The starting design was a 94-residue minibinder set against a trypsin-like peptidase domain-containing protein from Pectobacteriaceae.

Target: MKKLVILISTLLGGCAVSNDSSLSGGDLNNTLMIKISSDTTVNTASASWLSHDLIITSSHTFLGMPSTSTIQVGNRDRWLDATVVVAEHPDKRDIAILKLTNQDRKHYFTSSYHEICSKMLQSREQVLVASAFYKTVTKTTISPAPESMRDGVTYYDHLAHYFHPGDSGSPIYQASSGCLAGIISQADKLTVNENVRETTKFVTSEEISNFIKDNKIRL

Starting binder: SSFVVIEVEVDDDLTEEEYEEAAKFAAKLIKRRRRKYRDRDFFDDVDDDNTQKARIKLKNKKNGSSLEVELEREQLFGREQFDSREEAKKAQKR

Folding the sequences together gives this model.
């Protein structure tokens, strides 16, 4: 039996700071709660506007849900109905794009949206994560992985900050420009001989752009 | 809660690179395993817990020493399940 093993040694600088103003170039105005409901189950998470009638979130929020489930986006006071335009299995690309079924109540929400970042962010670059579910903006650092290493544990795209249930699908904005750098996916806790690393994996702007292109989505 | 354990015996001490490969293998074991098909869901596979773990134990045959690599992965959505349709509808309206 042949076994090749590589130990992860990740130096993660993380800063969990909620900022109430200018650093949130991607403030909460562009974010949404999402609620997916069946006869027995309600899944809740976060999302954001991708365009005037398109919404992006992580596709794992649909796991275990019948295709007949109702899908709502909004806030505690106001909900908009949506349908899935396209979603891939989260093991491939953890992305779902939704579309409003009608726009009668859209005016209660901002019409602004962030352009998708056109260039890969640098390692340790500052980003803002805007969670509609928690009404928080968290400042942290980004660690994009080289493409050849994105399915690893040490060298995948991750954030240095710990996130919680409800944060899935939250937008990640480049602090300097406000462009959409990614969306929150999952949290990992890696333990090697008593050494613990906690990170959050995210879907990158490159993955989002490729997903939009592959599915011929018009923004 | 899902938990996967694999034990592997090795002849020599492993390098740091070899431990990363074990961690990658643990991550692959966590990926959703296809179970009974459910045609009416958004995705084909059966829903597992939000949190999944995989552990790889490496034992040196010559001296009995061991190294343990554990990956715990949590999907960051909230889920609430109900005993009846009526309770689910009440929660949906909240």
């Amino acid at each position: 039996m042949k076994k090749l093993v590589i130990l992860i040694s990740t130096l993660l600088g993380g800063c969990a700071v909620s900022n109430d103003s200018s650093l949130s170039g991607g403030d909460l105005n562009n974010t949404l709660m999402i609620k997916i409901s069946s006869d027995t189950t309600v899944n809740t998470a976060s999302a954001s506007w991708l365009s005037h009638d398109l919404i992006i979130t992580s596709s794992h929020t649909f796991l275990g849900m019948p295709s007949t489930s109702t899908i709502q986006v909004g806030n505690r006071d106001r909900w908009l109905d949506a349908t899935v335009v396209v979603a891939e299995h989260p093991d491939k690309r953890d992305i779902a794009i939704l579309k409003l079924t009608n726009q009668d109540r859209k005016h209660y929400f901002t019409s602004s949206y962030h352009e998708i970042c056109s260039k890969m962010l640098q390692s340790r670059e500052q980003v803002l994560v805007a969670s509609a579910f928690y009404k928080t903006v968290t400042k942290t650092t980004i660690s994009p992985a080289p493409e050849s290493m994105r399915d690893g544990v040490t060298y995948y795209d991750h954030l240095a900050h710990y996130f919680h249930p409800g944060d899935s699908g939250s937008p990640i904005y480049q602090a300097s420009s406000g462009c959409l750098a990614g969306i929150i996916s999952q949290a990992d806790k890696l333990t090697v001989n008593e050494n613990v690393r906690e990170t959050t994996k995210f879907v990158t702007s490159e993955e989002i752009s490729n997903f939009i292109k592959d599915n011929k989505i018009r923004l | 809660s899902s938990f996967v354990v694999i034990e592997v015996e090795v002849d020599d001490d492993l390098t740091e690179e070899e431990y990363e490969e074990a961690a990658k293998f643990a991550a692959k074991l966590i990926k959703r395993r296809r179970r009974k098909y459910r045609d009416r869901d958004f995705f084909d596979d059966v829903d597992d817990d939000n949190t999944q773990k995989a552990r790889i134990k490496l034992k040196n045959k010559k001296n009995g020493s061991s190294l343990e690599v554990e990956l715990e992965r949590e999907q960051l959505f909230g889920r609430e399940q109900f005993d009846s349709r009526e309770e689910a509808k009440k929660a949906q309206k909240r």

The binder laid an extended segment across the target. Its residues 70–74 paired backbone to backbone with the target's 187–191 strand, and residues 78–82 did likewise with the target's 40–44 stretch. Between them, the binder's Leu76 sat among target Phe163, Pro165 and Ala187. A separate binder loop placed Phe42 and Phe43 around target Phe62. All structures here, and all verdicts on binding, were computed rather than measured.

## Candidate 1

Lys24Tyr, Asp41Lys and Gly78Asp together improved the modelled interface. In the binder's first helix, Lys24 had only grazed the target, whereas Tyr24 lay against target Met149 and Tyr156 and hydrogen-bonded to Asp151. Lys41 added a hydrogen bond to the backbone of target Gly64, and Asp78 kept its strand pairing while reaching target Phe133. Any of these could have contributed. All three swaps were carried forward as the baseline.

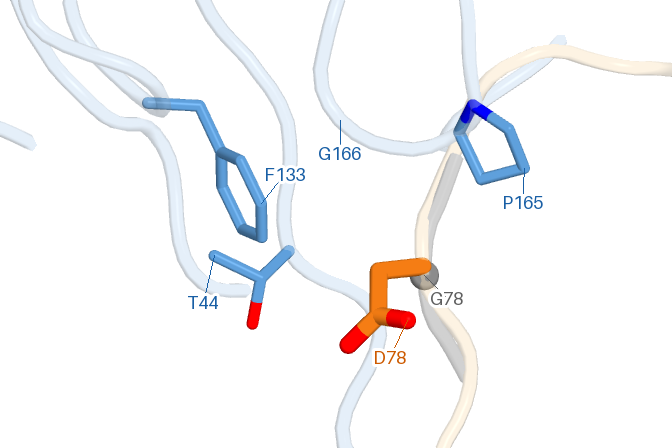
Gly78Asp near target Thr44, Phe133 and Pro165, with the old side chain gray, the new one orange and target residues blue. Each close-up shows one of several predicted models, with close polar atoms joined by dashes; the description keeps to bonds found in a majority of the models.

## Candidate 2

Phe42Val gave a poorer predicted binder. The loop phenylalanine had covered target Phe62, Met65, Pro66 and Ser67 and made a backbone hydrogen bond with Met65. Valine reached only Ser59 and Phe62, and the binder shifted. A short, branched side chain probably could not span this largely nonpolar patch.

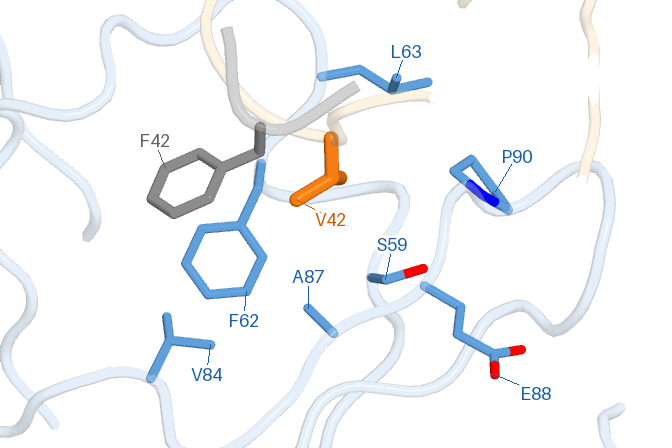
Phe42Val with target Ser59, Phe62, Leu63 and Pro90.

## Candidate 3

Leu76Phe was predicted to be severely damaging. The ring kept leucine's neighbors and also reached target Ile184, but the backbone-to-backbone hydrogen bonds with Gly166, Asp167 and Ser168 disappeared and the pose moved. The extra bulk likely pushed the binder's main chain out of position, a cost that added packing did not repay.

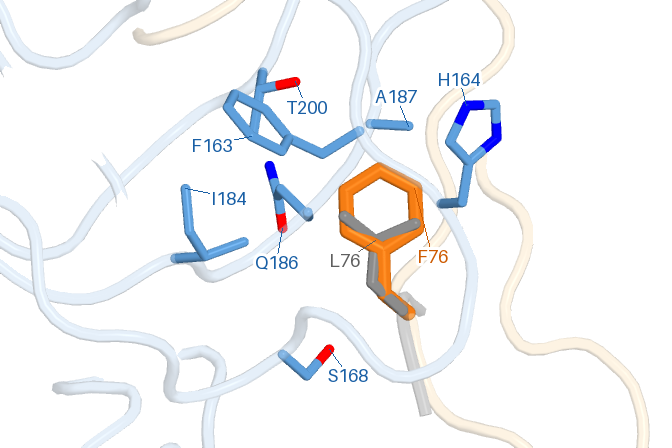
Leu76Phe among target Phe163, Ser168, Ile184 and Ala187.

## Candidate 4

Glu16Ala was predicted to be tolerated, with no real gain. It removed a salt bridge between the first helix and target Arg197, while the binder's Glu20 came to rest against that arginine. The ion pair seemed dispensable, and the baseline stood.

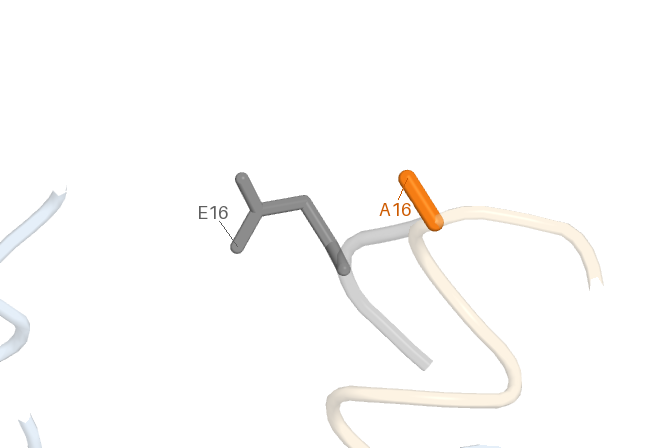
Glu16Ala, with the old binder overlaid on the new pose and no target residue near enough to draw.

## Candidate 5

With Arg32Lys, Asp45Ala and Arg73Gln, the modelled interface deteriorated. Arg32 had touched target Leu63 and formed a salt bridge with Asp91; lysine held neither. On the binder's strand, Gln73 reduced a salt bridge with target Asp188 to a hydrogen bond, though it also removed a positive charge near Lys201. Position 45 had no stable contact before or after. The lost charge pairs were plausible causes, but neither was tested alone.

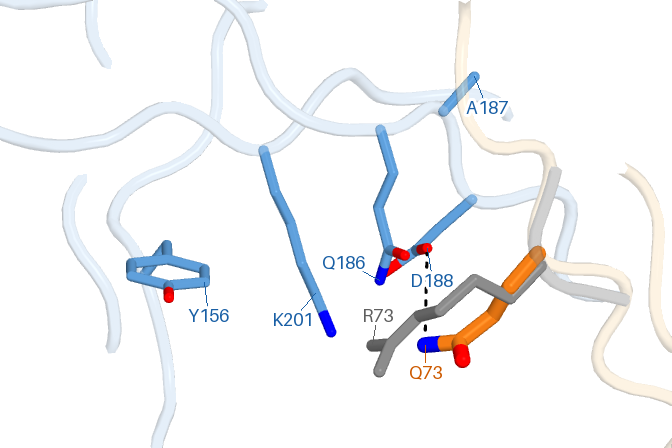
Arg73Gln beside target Gln186, Asp188 and Lys201.

## Candidate 6

The combination of Glu20Thr, Phe43Val and Ala91Phe was predicted to be harmful. Phe43 had nestled between target Ser59, Phe62 and residues 87–90, whereas valine merely brushed Met65 in a shifted pose. Thr20 exchanged contact with target Pro146 for a hydrogen bond to Arg197, and Phe91 exchanged a backbone hydrogen bond to Lys35 for packing on Val42. Vacating the Phe43 site was a likely cause, although the swaps could not be separated.

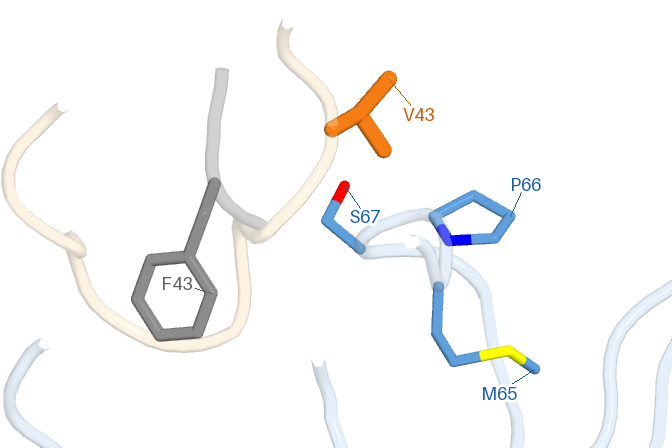
Phe43Val near target Met65, Pro66 and Ser67, with the old binder overlaid on the new pose.

## Candidate 7

Tyr24His, Leu76Pro and Phe77Tyr produced a far poorer predicted binder. No reliable pose emerged, so new contacts could not be read. Proline lacks an amide hydrogen and restricts the main chain, making it a suspect where Leu76 had made backbone hydrogen bonds. The other swaps could also have mattered: Tyr24 had lain on target Met149, and Phe77 on His60 and Thr61.

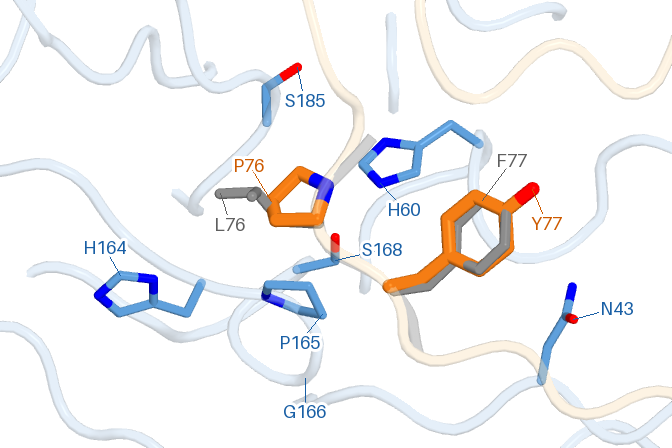
Leu76Pro and Phe77Tyr with target Asn43, His60, Gly166 and Ser168.

## Candidate 8

The modelled interface deteriorated under Gln75Gly, Gln92Leu and Arg94Gln. Gln75 had rested on target His60 and hydrogen-bonded to Gln186, but glycine scarcely reached either. Near the binder's C-terminus, Leu92 left target Lys35 and Ser37 for Val42, and position 94 lost its faint contacts. The pose shifted, perhaps partly because glycine loosened the loop beside Leu76.

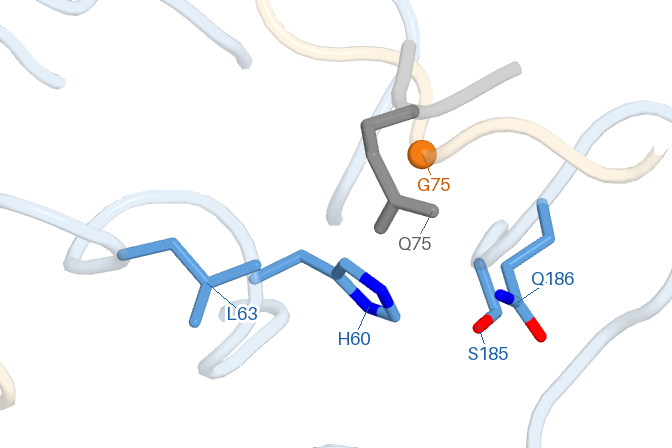
Gln75Gly with target His60, Ser185 and Gln186.

## Candidate 9

Glu70Gln, Gln81His and Ser84Asn were jointly predicted to be damaging. Gln70 preserved the backbone pairing with target Thr191, His81 added a hydrogen bond to Thr41, and Asn84 lost only a glancing touch on Asp39. Some contacts faded elsewhere, but the local changes did not explain the decline.

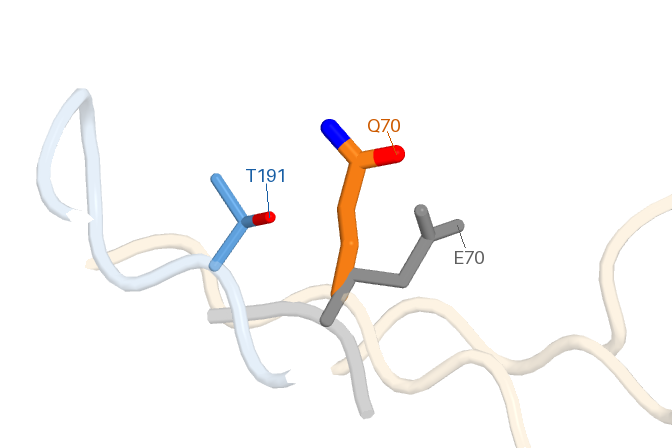
Glu70Gln opposite target Thr191.

## Candidate 10

Phe77Met was predicted to be harmless, and the baseline stayed as it was. Like the phenylalanine, methionine lay against target Asn43, His60 and Thr61, and the backbone hydrogen bond to Ser168 survived. A sizeable nonpolar side chain apparently sufficed in this loop position, without an aromatic ring.

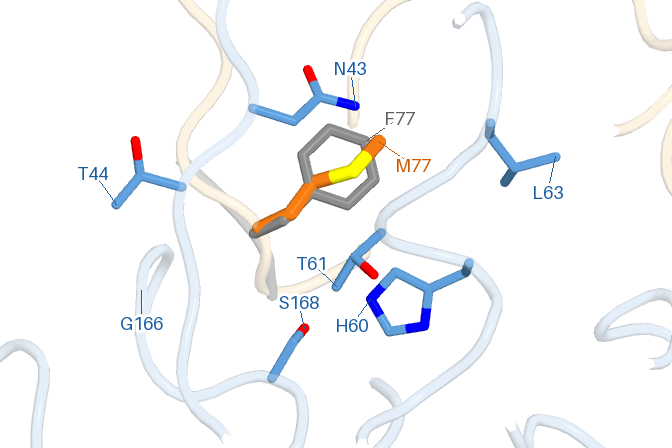
Phe77Met against target Asn43, His60, Thr61 and Ser168.

## Candidate 11

Glu17Ile left the modelled interface about the same and was not kept. Neither side chain at this helix position engaged the target consistently, so the added hydrophobic surface presumably had nothing to cover.

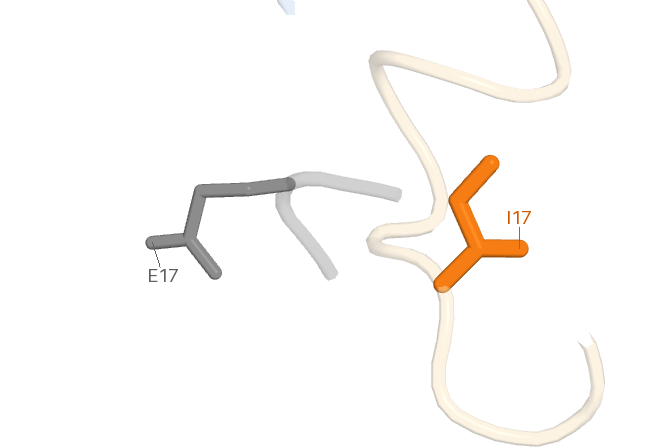
Glu17Ile, with the old binder overlaid on the new pose and no target residue close enough to show.

## Candidate 12

Phe43Tyr made a poorer predicted binder. The ring kept target Phe62 but left Ser59 and residues 87–90 for Pro66 and Ser67, while the binder's neighboring Arg40 and Lys41 lost hydrogen bonds to the target backbone. The original site probably had no room or partner for a hydroxyl. Together with the earlier valine, this suggested a need for both the size and the nonpolar tip of phenylalanine.

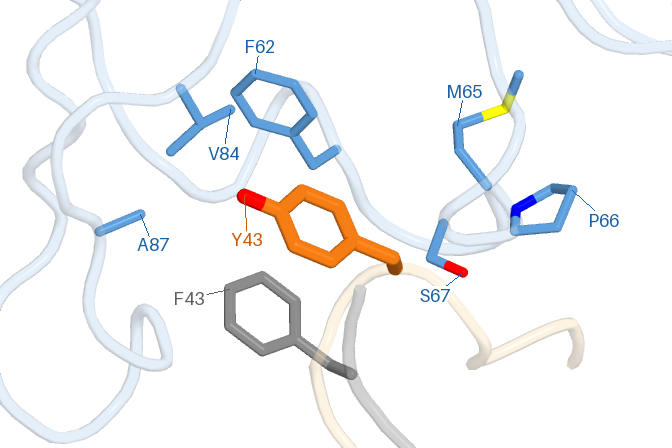
Phe43Tyr near target Phe62, Pro66 and Ser67, with the old binder overlaid on the new pose.

## Candidate 13

Asn50Leu was predicted to be highly advantageous and became the new baseline. Neither residue at this loop position made a lasting target contact. The changes lay elsewhere: the binder's Tyr24 gained target Leu190 and Thr199, and its Phe25 gained Met149, while Glu16, Tyr19 and Ala23 lost contacts. Leucine may have altered the binder's internal packing and reseated the first helix, but the contacts did not establish this.

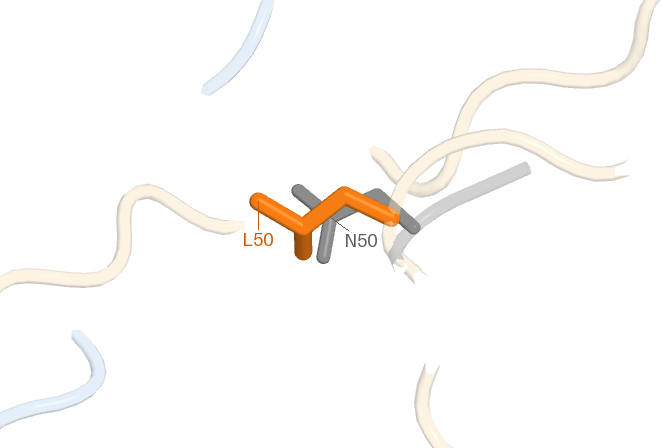
Asn50Leu, with no target residue near enough to draw.

## Candidate 14

Arg35Leu was predicted to be very harmful. The loop arginine had held no steady target contact, and leucine gained one with His89. However, the binder's Asp45 lost its hydrogen bond to that histidine, and its Lys31 lost touch with target Asp91. Leucine may have disturbed the loop's arrangement, though these changes hardly explained so large a drop.

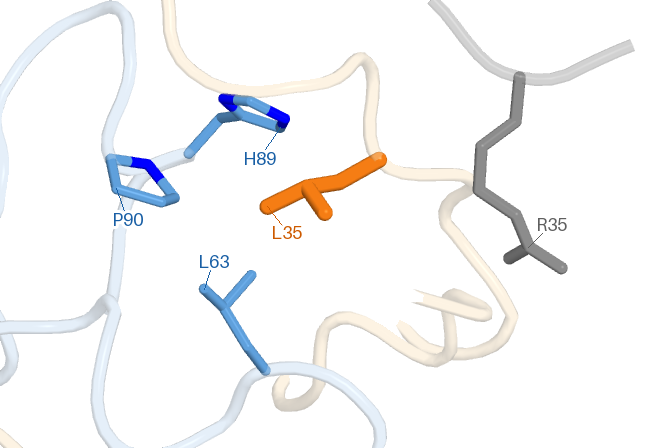
Arg35Leu near target Leu63, His89 and Pro90, with the old binder overlaid on the new pose.

## Candidate 15

After Glu21Ala, the modelled interface deteriorated. Alanine still touched target Pro146 from the first helix, as glutamate had, and the only contact lost was between the binder's Phe43 and target Ala87. The reason for the decline remained unclear.

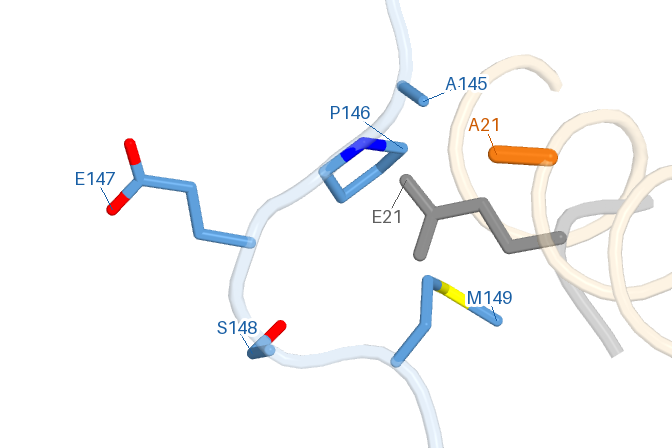
Glu21Ala beside target Pro146, Ser148 and Met149.

## What the predictions favored

Candidate 13 was the best overall. It carried Lys24Tyr, Asp41Lys, Gly78Asp and Asn50Leu and was a far better predicted binder than the start, with a confidently modelled interface.

Final binder: SSFVVIEVEVDDDLTEEEYEEAAYFAAKLIKRRRRKYRDRKFFDDVDDDLTQKARIKLKNKKNGSSLEVELEREQLFDREQFDSREEAKKAQKR

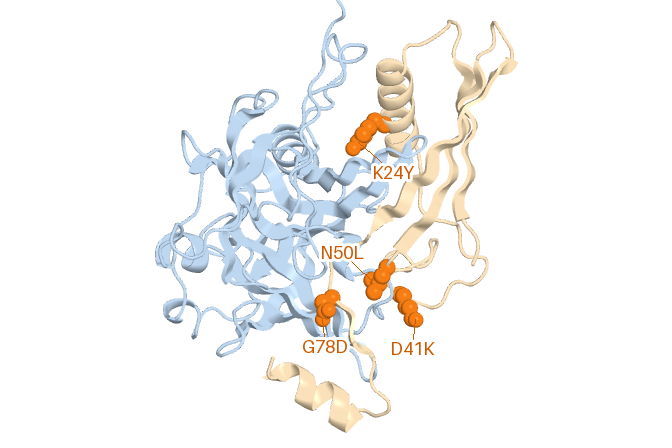
The final complex, with the target pale blue, the binder pale orange and side chains that differ from the start as orange spheres.

The predictions favored a binder whose strands paired with the target on both sides of Leu76, with that residue's backbone bonded to target residues 166–168. Binder position 76 suited leucine, position 77 accepted phenylalanine or methionine, and positions 42 and 43 preferred phenylalanine. Leu50 helped without touching the target, and Glu21 and Arg35 were worth keeping for less evident reasons. Support for Tyr24, Lys41, Asp78, Gln75 and the salt bridges of Arg32 and Arg73 came only from combined swaps.

The predictions argued against extra bulk at 76, a small side chain at 42, a hydroxyl at 43 and leucine at 35. Proline at 76 and valine at 43 were also suspect, though neither was tried alone.